How can a small helical protein grip a sheet on which exposed aromatic rings lie among serine and threonine hydroxyls and charged side chains? It has to cover the greasy parts while offering partners to the polar groups it shields from water. The target here is a single-stranded DNA-binding protein from a Chloroflexota bacterium. All structures and outcomes below come from computer prediction, and none is measured in a laboratory.

Target sequence: MAYYVKTIFIGYLGKDAELSVTSSDNEFVKFSVAVNDRNGKTTWYNCMMRQSKYAKSVMPYLVKGKQVLVEGSLSASAYVDKSGEPRVSLTVWVDSVTLLGASHTRDIETDAIEFDEDNNYEYPF

Starting binder: DLEERLLELAATIEDFDEAFEAAADLIDEYARQATDDEEEVADLLFDLMREYFDELQEEWYRARSQ

Here is the predicted structure of the unmutated complex.
């Protein structure tokens, strides 16, 4: 039986992308994207991108405040955080990421203001 | 059993980034038993991590919840 699920969104990185490297030099590029809807609600997506020539070429541009279009497979998981509060983790296994618009540079403090949300989900990574 | 070993890593390693990397290493080892092709190893690593990630994260939090 075949099935298909695709999640597509545009949002902004909350911080610079991070690299996770195995002992055999396989890499995951990890980054979180904030999507603000028209009601002022912010949804955070934890994005995981596999090692590839493309991932290596785009990673230097995946910096705090960068606007991106992400396509991938969404996974949702419920957990109880360290303080005992129920939380939802939204993870996107990235098929593609597209760099959009000009990002605010890391030299500009205003990037933090655009993404300063009290409702951030707790993420273990 | 791969799943059982992955859940043990989540339960025992206190730092999630370390647990994630240990899980990735275990899956890498598993994938290399199946193929010599580096690109196929990378694809399988990504696919298996995607398959088990939620369970790994849930177990990591479960082991540390009150």
């Amino acid at each position: 039986m075949a099935y298909y699920v695709k999640t597509i969104f545009i949002g902004y990185l909350g911080k610079d992308a991070e690299l996770s490297v195995t002992s055999s030099d396989n890499e995951f590029v990890k980054f979180s994207v904030a999507v603000n809807d028209r009601n002022g609600k912010t949804t955070w997506y934890n994005c995981m991108m596999r090692q590839s020539k493309y991932a290596k070429s785009v990673m230097p541009y995946l910096v705090k405040g960068k606007q991106v279009l992400v396509e991938g497979s969404l996974s949702a998981s419920a957990y109880v955080d360290k303080s005992g509060e129920p939380r939802v983790s939204l993870t996107v296994w990235v098929d593609s990421v597209t760099l959009l618009g000009a990002s605010h540079t890391r030299d500009i403090e205003t990037d933090a203001i655009e993404f300063d949300e009290d409702n951030n989900y707790e993420y273990p990574f | 059993d791969l799943e059982e070993r992955l859940l043990e890593l989540a339960a025992t390693i206190e730092d999630f980034d370390e647990a994630f990397e240990a899980a990735a290493d275990l899956i890498d080892e598993y994938a290399r038993q199946a193929t010599d092709d580096e690109e196929e190893v990378a694809d399988l690593l990504f696919d298996l991590m995607r398959e088990y990630f939620d369970e790994l994260q849930e177990e990591w939090y479960r082991a540390r919840s009150q």

The binder meets the target with its second helix (including positions 16 to 28) and its third (including 42 to 65). Replacements are always in the binder. Each variant is built on and compared with the incumbent, the best design so far.

How does a variant with leucine in place of Phe46, glutamine in place of Met49, methionine in place of Phe53 and lysine in place of Glu58 bind compared with the incumbent?

Prediction: Far more weakly. No reliable pose emerges. In the incumbent, Phe46, Met49 and Phe53 all rest on the target's Trp93, and Glu58 hydrogen-bonds to its Ser77. Thinning that hydrophobic cover may be the cost, though no single replacement can be blamed.

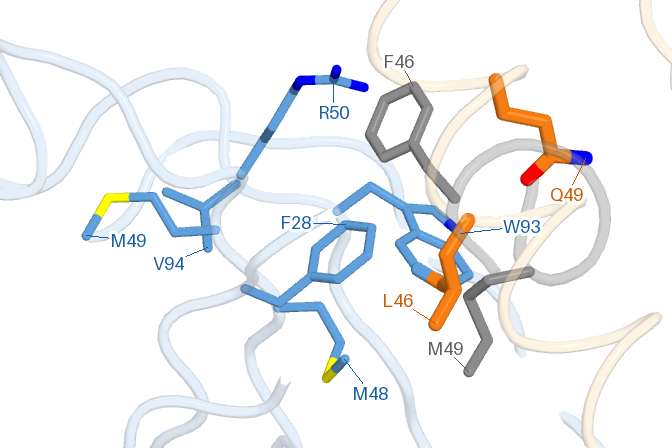
Leucine in place of Phe46 and glutamine in place of Met49 near target Phe28 and Trp93, with old side chains gray, new ones orange and target residues blue. These views use one predicted model apiece and draw its polar contacts as dashes; a bond that most other predictions lack is treated as absent in the text.

Suppose tyrosine goes in place of Phe16, isoleucine in place of Phe46 and leucine in place of Tyr61. Is that an upgrade?

Prediction: No, a steep downgrade. The complex becomes uncertain. Phe16 normally lies against target Pro124 and Phe125, Phe46 against Phe28 and Trp93, and Tyr61 against Tyr79 and Pro124. Flat rings suit such partners, and all three are altered together.

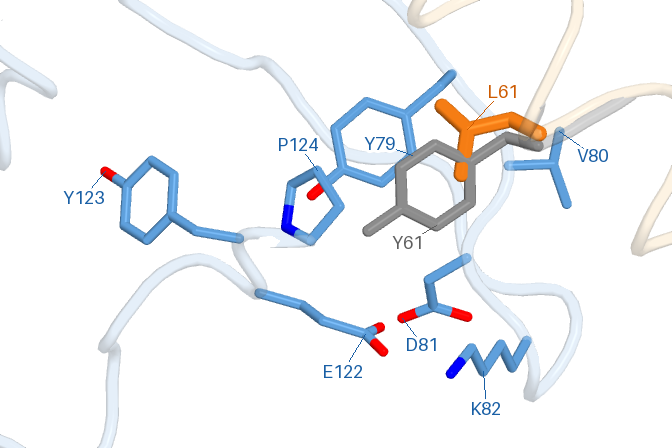
Leucine in place of Tyr61, overlaid on the earlier pose near target Tyr79 and Pro124.

Is glutamine in place of both Glu21 and Glu58, with asparagine in place of Phe46, likely to harm binding?

Prediction: No, it is likely beneficial. The glutamines exchange hydrogen bonds with target Ser20 and Ser77 for bonds to the backbone of Val21 and Ala78. Asn46 keeps only target Arg50, so a ring is evidently dispensable here. The backbone bonds may compensate. This variant becomes the incumbent.

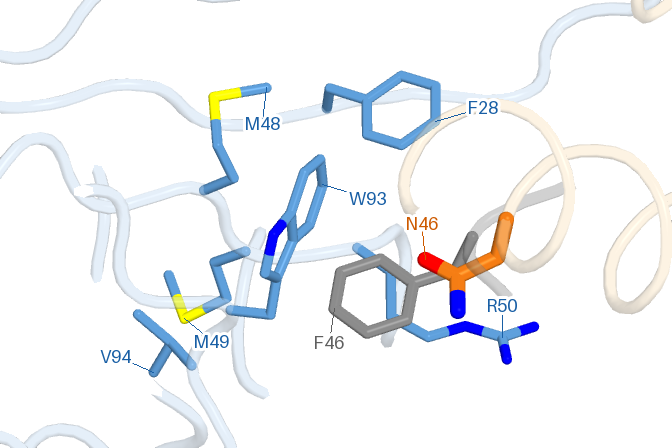
Asparagine in place of Phe46, near target Phe28, Arg50 and Trp93.

Does binding survive threonine in place of Asp25 and leucine in place of Asp54?

Prediction: No, it weakens sharply. The binder finds no dependable position. Asp25 bonds to the backbone of target Ser23, while Asp54 bonds to Ser75 and sits against Ser77. Leucine has no polar group to offer those hydroxyls, one possible cause.

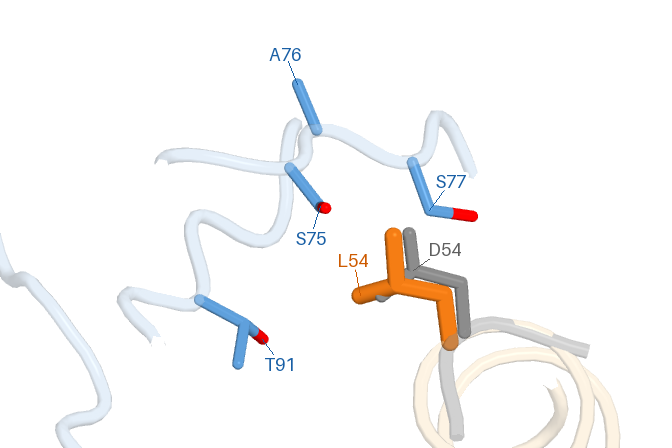
Leucine in place of Asp54, near target Ser75 and Ser77.

Is a variant with tyrosine in place of Asp25, tryptophan in place of Met49 and histidine in place of Asp54 better, worse or tied?

Prediction: Much worse. Its placement is unresolved. Rings replace two short hydrogen-bonding side chains and the flexible methionine that fits against target Phe28 and Trp93, so crowding is plausible.

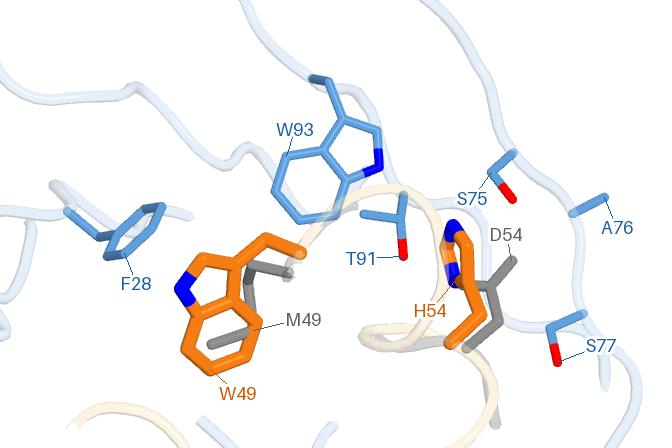
Tryptophan in place of Met49 and histidine in place of Asp54, overlaid on the earlier pose near target Phe28, Ser75 and Trp93.

Do glutamate in place of Asp28, aspartate in place of Asn46 and lysine in place of Tyr61 make binding tighter?

Prediction: No, far less tight. Glu28 adds hydrogen bonds to target Thr22 and Asn26, and Asp46 forms a salt bridge with target Arg50. But Lys61 keeps only Tyr79, giving up Asp81, Glu122 and Pro124, while the binder's Phe16 and Phe53 lose Pro124 and Phe125 respectively. The looser hold on the target's tail seems to outweigh the polar gains.

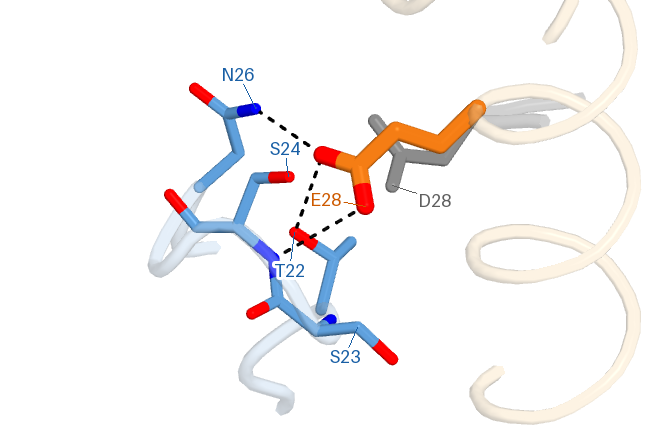
Glutamate in place of Asp28, near target Thr22, Ser24 and Asn26.

How does binding compare with isoleucine in place of Phe20 and asparagine in place of Tyr61?

Prediction: It is much weaker. No convincing complex forms. Phe20 covers target Ser20, Phe28, Lys30 and Met48, and Tyr61 spans from Tyr79 to the tail. Smaller side chains probably cannot cover the same ground.

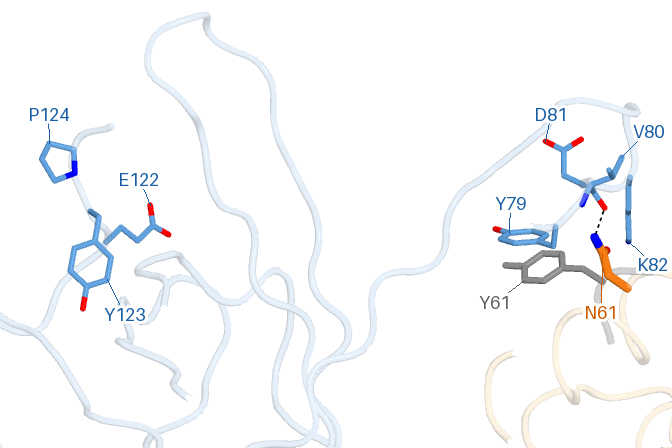
Asparagine in place of Tyr61, near target Tyr79, Glu122 and Pro124.

Would arginine in place of Asp28, asparagine in place of Leu45 and valine in place of Arg50 be an upgrade?

Prediction: No, a major downgrade. The pose is left in doubt. The variant gives up a compact hydrogen-bond acceptor at target Ser24, a greasy contact with Phe28 and a long side chain lying on Trp93. Any of these could matter.

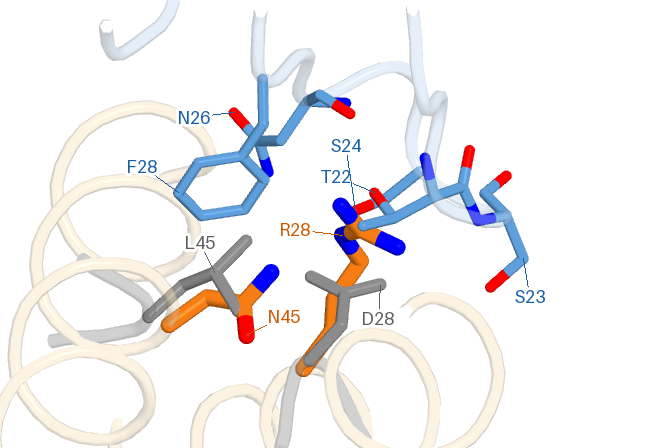
Arginine in place of Asp28 and asparagine in place of Leu45, overlaid on the earlier pose near target Ser24, Asn26 and Phe28.

Are lysine in place of Arg64 and glutamate in place of Gln66 likely to be harmful?

Prediction: Yes, likely harmful. Both original residues merely graze target Lys82, as Lys64 still does, and Glu66 makes no lasting contact. Elsewhere, the binder's Phe16 and Gln57 leave Pro124, and Trp60 leaves Lys82. The local contacts do not explain why.

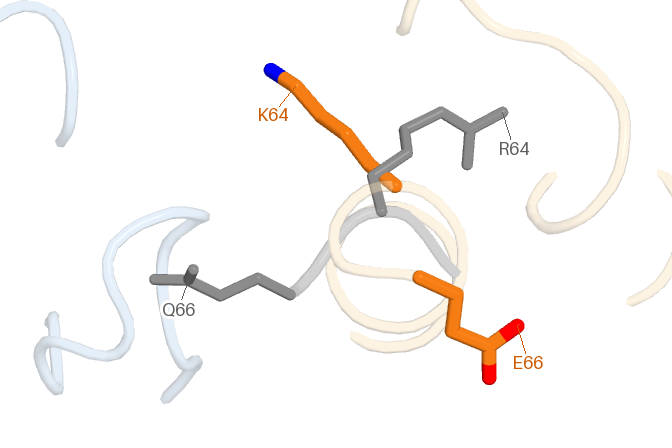
Glutamate in place of Gln66 and lysine in place of Arg64, with the old binder overlaid on the new pose and no target residue close enough to draw.

Does binding stay intact with phenylalanine in place of Gln21 and glutamine in place of Ser65?

Prediction: No, it weakens greatly. Phe21 trades the backbone bond to target Val21 for contact with Ser20 and Thr22, and Gln65 reaches Tyr79. The binder shifts, its Phe20 moving from Ser20 onto Trp93 and its Phe16 leaving Pro124. A bulky ring on this polar strand may displace the helix.

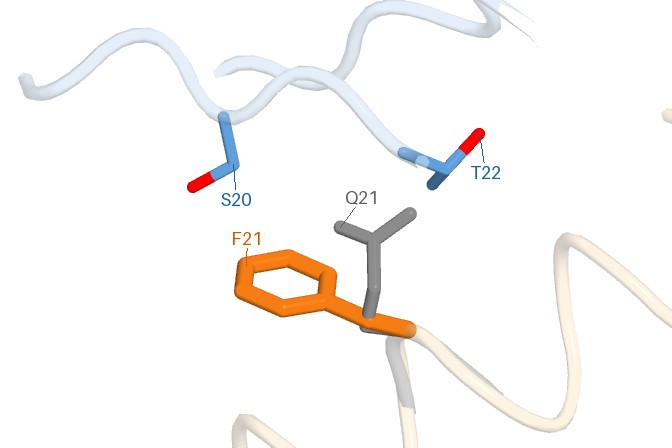
Phenylalanine in place of Gln21 near target Ser20 and Thr22, with the old binder overlaid on the new pose.

Which tag fits tryptophan in place of Ala42 with tyrosine in place of Asp54: better, worse or tie?

Prediction: Worse, by a wide margin. No trustworthy pose results. Ala42 only brushes target Asn26 and Arg50, but that need not mean there is room for tryptophan. The carboxylate that partners Ser75 is also gone.

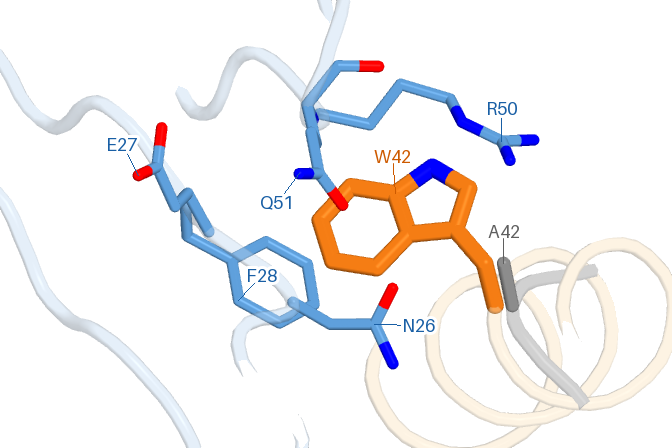
Tryptophan in place of Ala42, overlaid on the earlier pose near target Asn26, Phe28 and Arg50.

Does a variant with aspartate in place of Gln21, asparagine in place of Asp25, glutamate in place of Gln57 and leucine in place of Ser65 bind more tightly?

Prediction: Yes, more tightly. Asp21 bonds to target Ser20 instead of the Val21 backbone. Asn25 and Glu57, shaped like their predecessors, keep the bonds to the Ser23 backbone and Ser89. Leu65 settles against Val80, which serine hardly reaches. Extra hydrophobic contact with polar bonding preserved may explain the gain, and all four replacements carry forward.

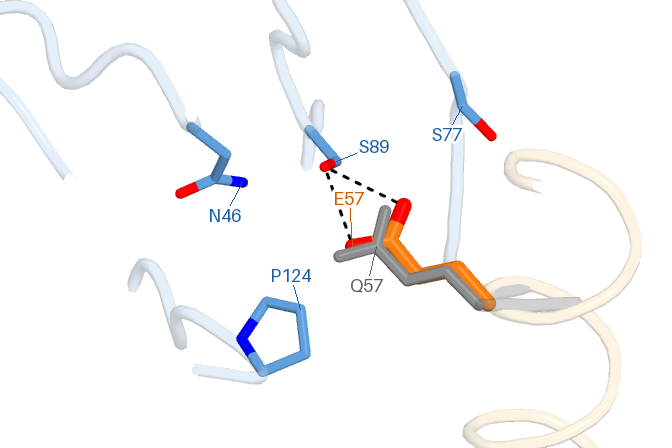
Glutamate in place of Gln57, near target Ser89 and Pro124.

How do arginine in place of Asp28, tyrosine in place of Arg50 and isoleucine in place of Glu57 affect binding?

Prediction: They weaken it severely. The docking becomes unreliable. In the incumbent, Asp28 bonds to target Thr22, Ser23 and Ser24, Arg50 to Ser73, and Glu57 to Ser89. Reversed charge, altered shape and lost polarity probably disrupt this network.

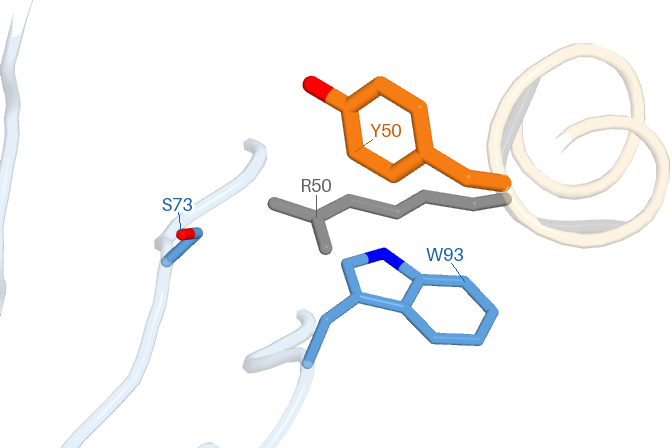
Tyrosine in place of Arg50, overlaid on the earlier pose near target Ser73 and Trp93.

Suppose alanine goes in place of Leu45, glutamate in place of Asp54, and tyrosine in place of both Arg50 and Arg64. Is that an upgrade?

Prediction: No, a large downgrade. Again no pose is credible. Alanine likely uncovers target Phe28, glutamate may overreach Ser75, and the tyrosines replace flexible chains resting on Trp93 and Lys82. Their effects cannot be separated.

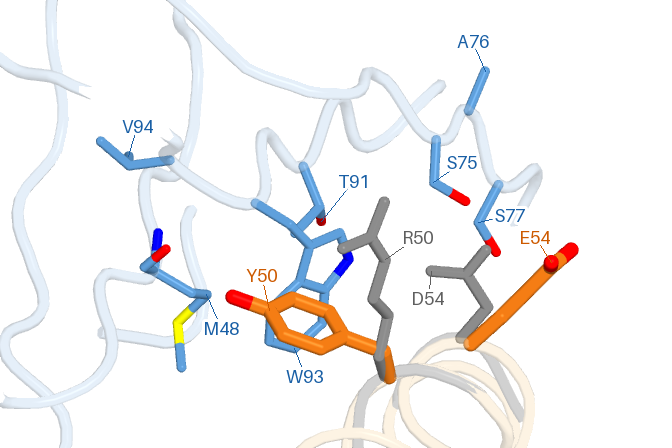
Tyrosine in place of Arg50 and glutamate in place of Asp54, overlaid on the earlier pose near target Ser75, Ser77 and Trp93.

Are tyrosine in place of Asn46 and glutamine in place of Arg64 likely to hurt binding?

Prediction: No, they likely help. Tyr46 retains target Arg50 and regains the Trp93 contact that asparagine lacks. Gln64 touches Lys82 more lightly than arginine does, but removes a positive charge beside it. Either could contribute, and this variant becomes the incumbent.

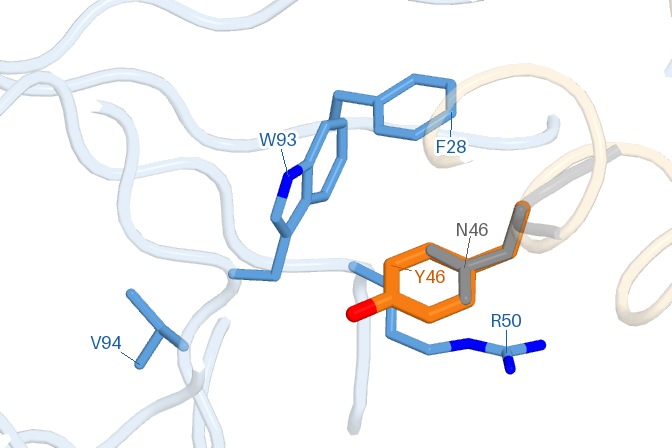
Tyrosine in place of Asn46, near target Arg50 and Trp93.

Does binding survive tyrosine in place of Asp43 and serine in place of Asp54?

Prediction: No, it weakens drastically. Tyr43 scarcely reaches target Arg50, so the salt bridge disappears. Ser54 still bonds to Ser75 but no longer sits against Ser77. New contacts, binder Arg32 with target Ser24 and binder Glu57 with target Ser77, apparently cannot offset losing both carboxylates.

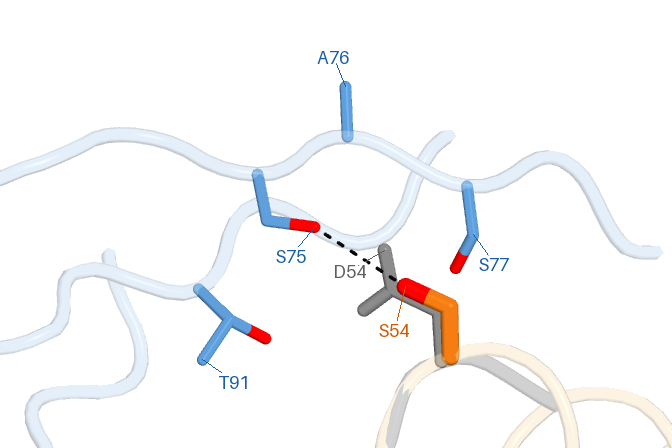
Serine in place of Asp54, near target Ser75 and Ser77.

The best design overall carries Asp21, Asn25, Tyr46, Glu57, Gln58, Gln64 and Leu65. It is predicted to bind far better than the start, with a confidently modelled interface.

Final binder: DLEERLLELAATIEDFDEAFDAAANLIDEYARQATDDEEEVADLLYDLMREYFDELEQEWYRAQLQ

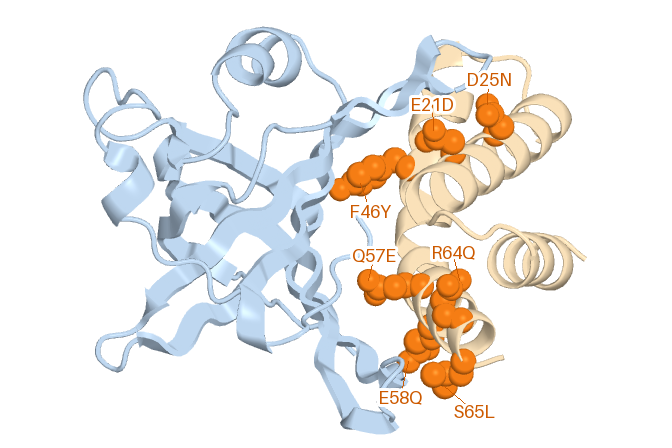
The final complex, with the target pale blue, the binder pale orange and side chains that differ from the start as orange spheres.

What does this target want? The predictions favor hydrophobic cover over its Phe28 and Trp93, supplied by binder Phe20, Leu45, Met49 and Phe53. Position 46 tolerates asparagine, though the best design has tyrosine there. Binder Phe16, Phe53 and Tyr61 hold the target's tail, and Leu65 covers its Val80.

Around these, the predictions favor polar partners: binder Asp21, Asn25 and Asp28 along target Ser20 to Ser24, and binder Arg50, Asp54, Glu57 and Gln58 at target Ser73, Ser75, Ser89 and Ser77 respectively. Binder Asp17 and Asp43 pair with target Lys30 and Arg50.

They disfavor rings at binder positions 21 and 25, reversed charge at 28, smaller side chains at 45, and every tested replacement of Arg50, Asp54 or Tyr61. Since replacements always come in groups, these preferences remain inferences about combinations.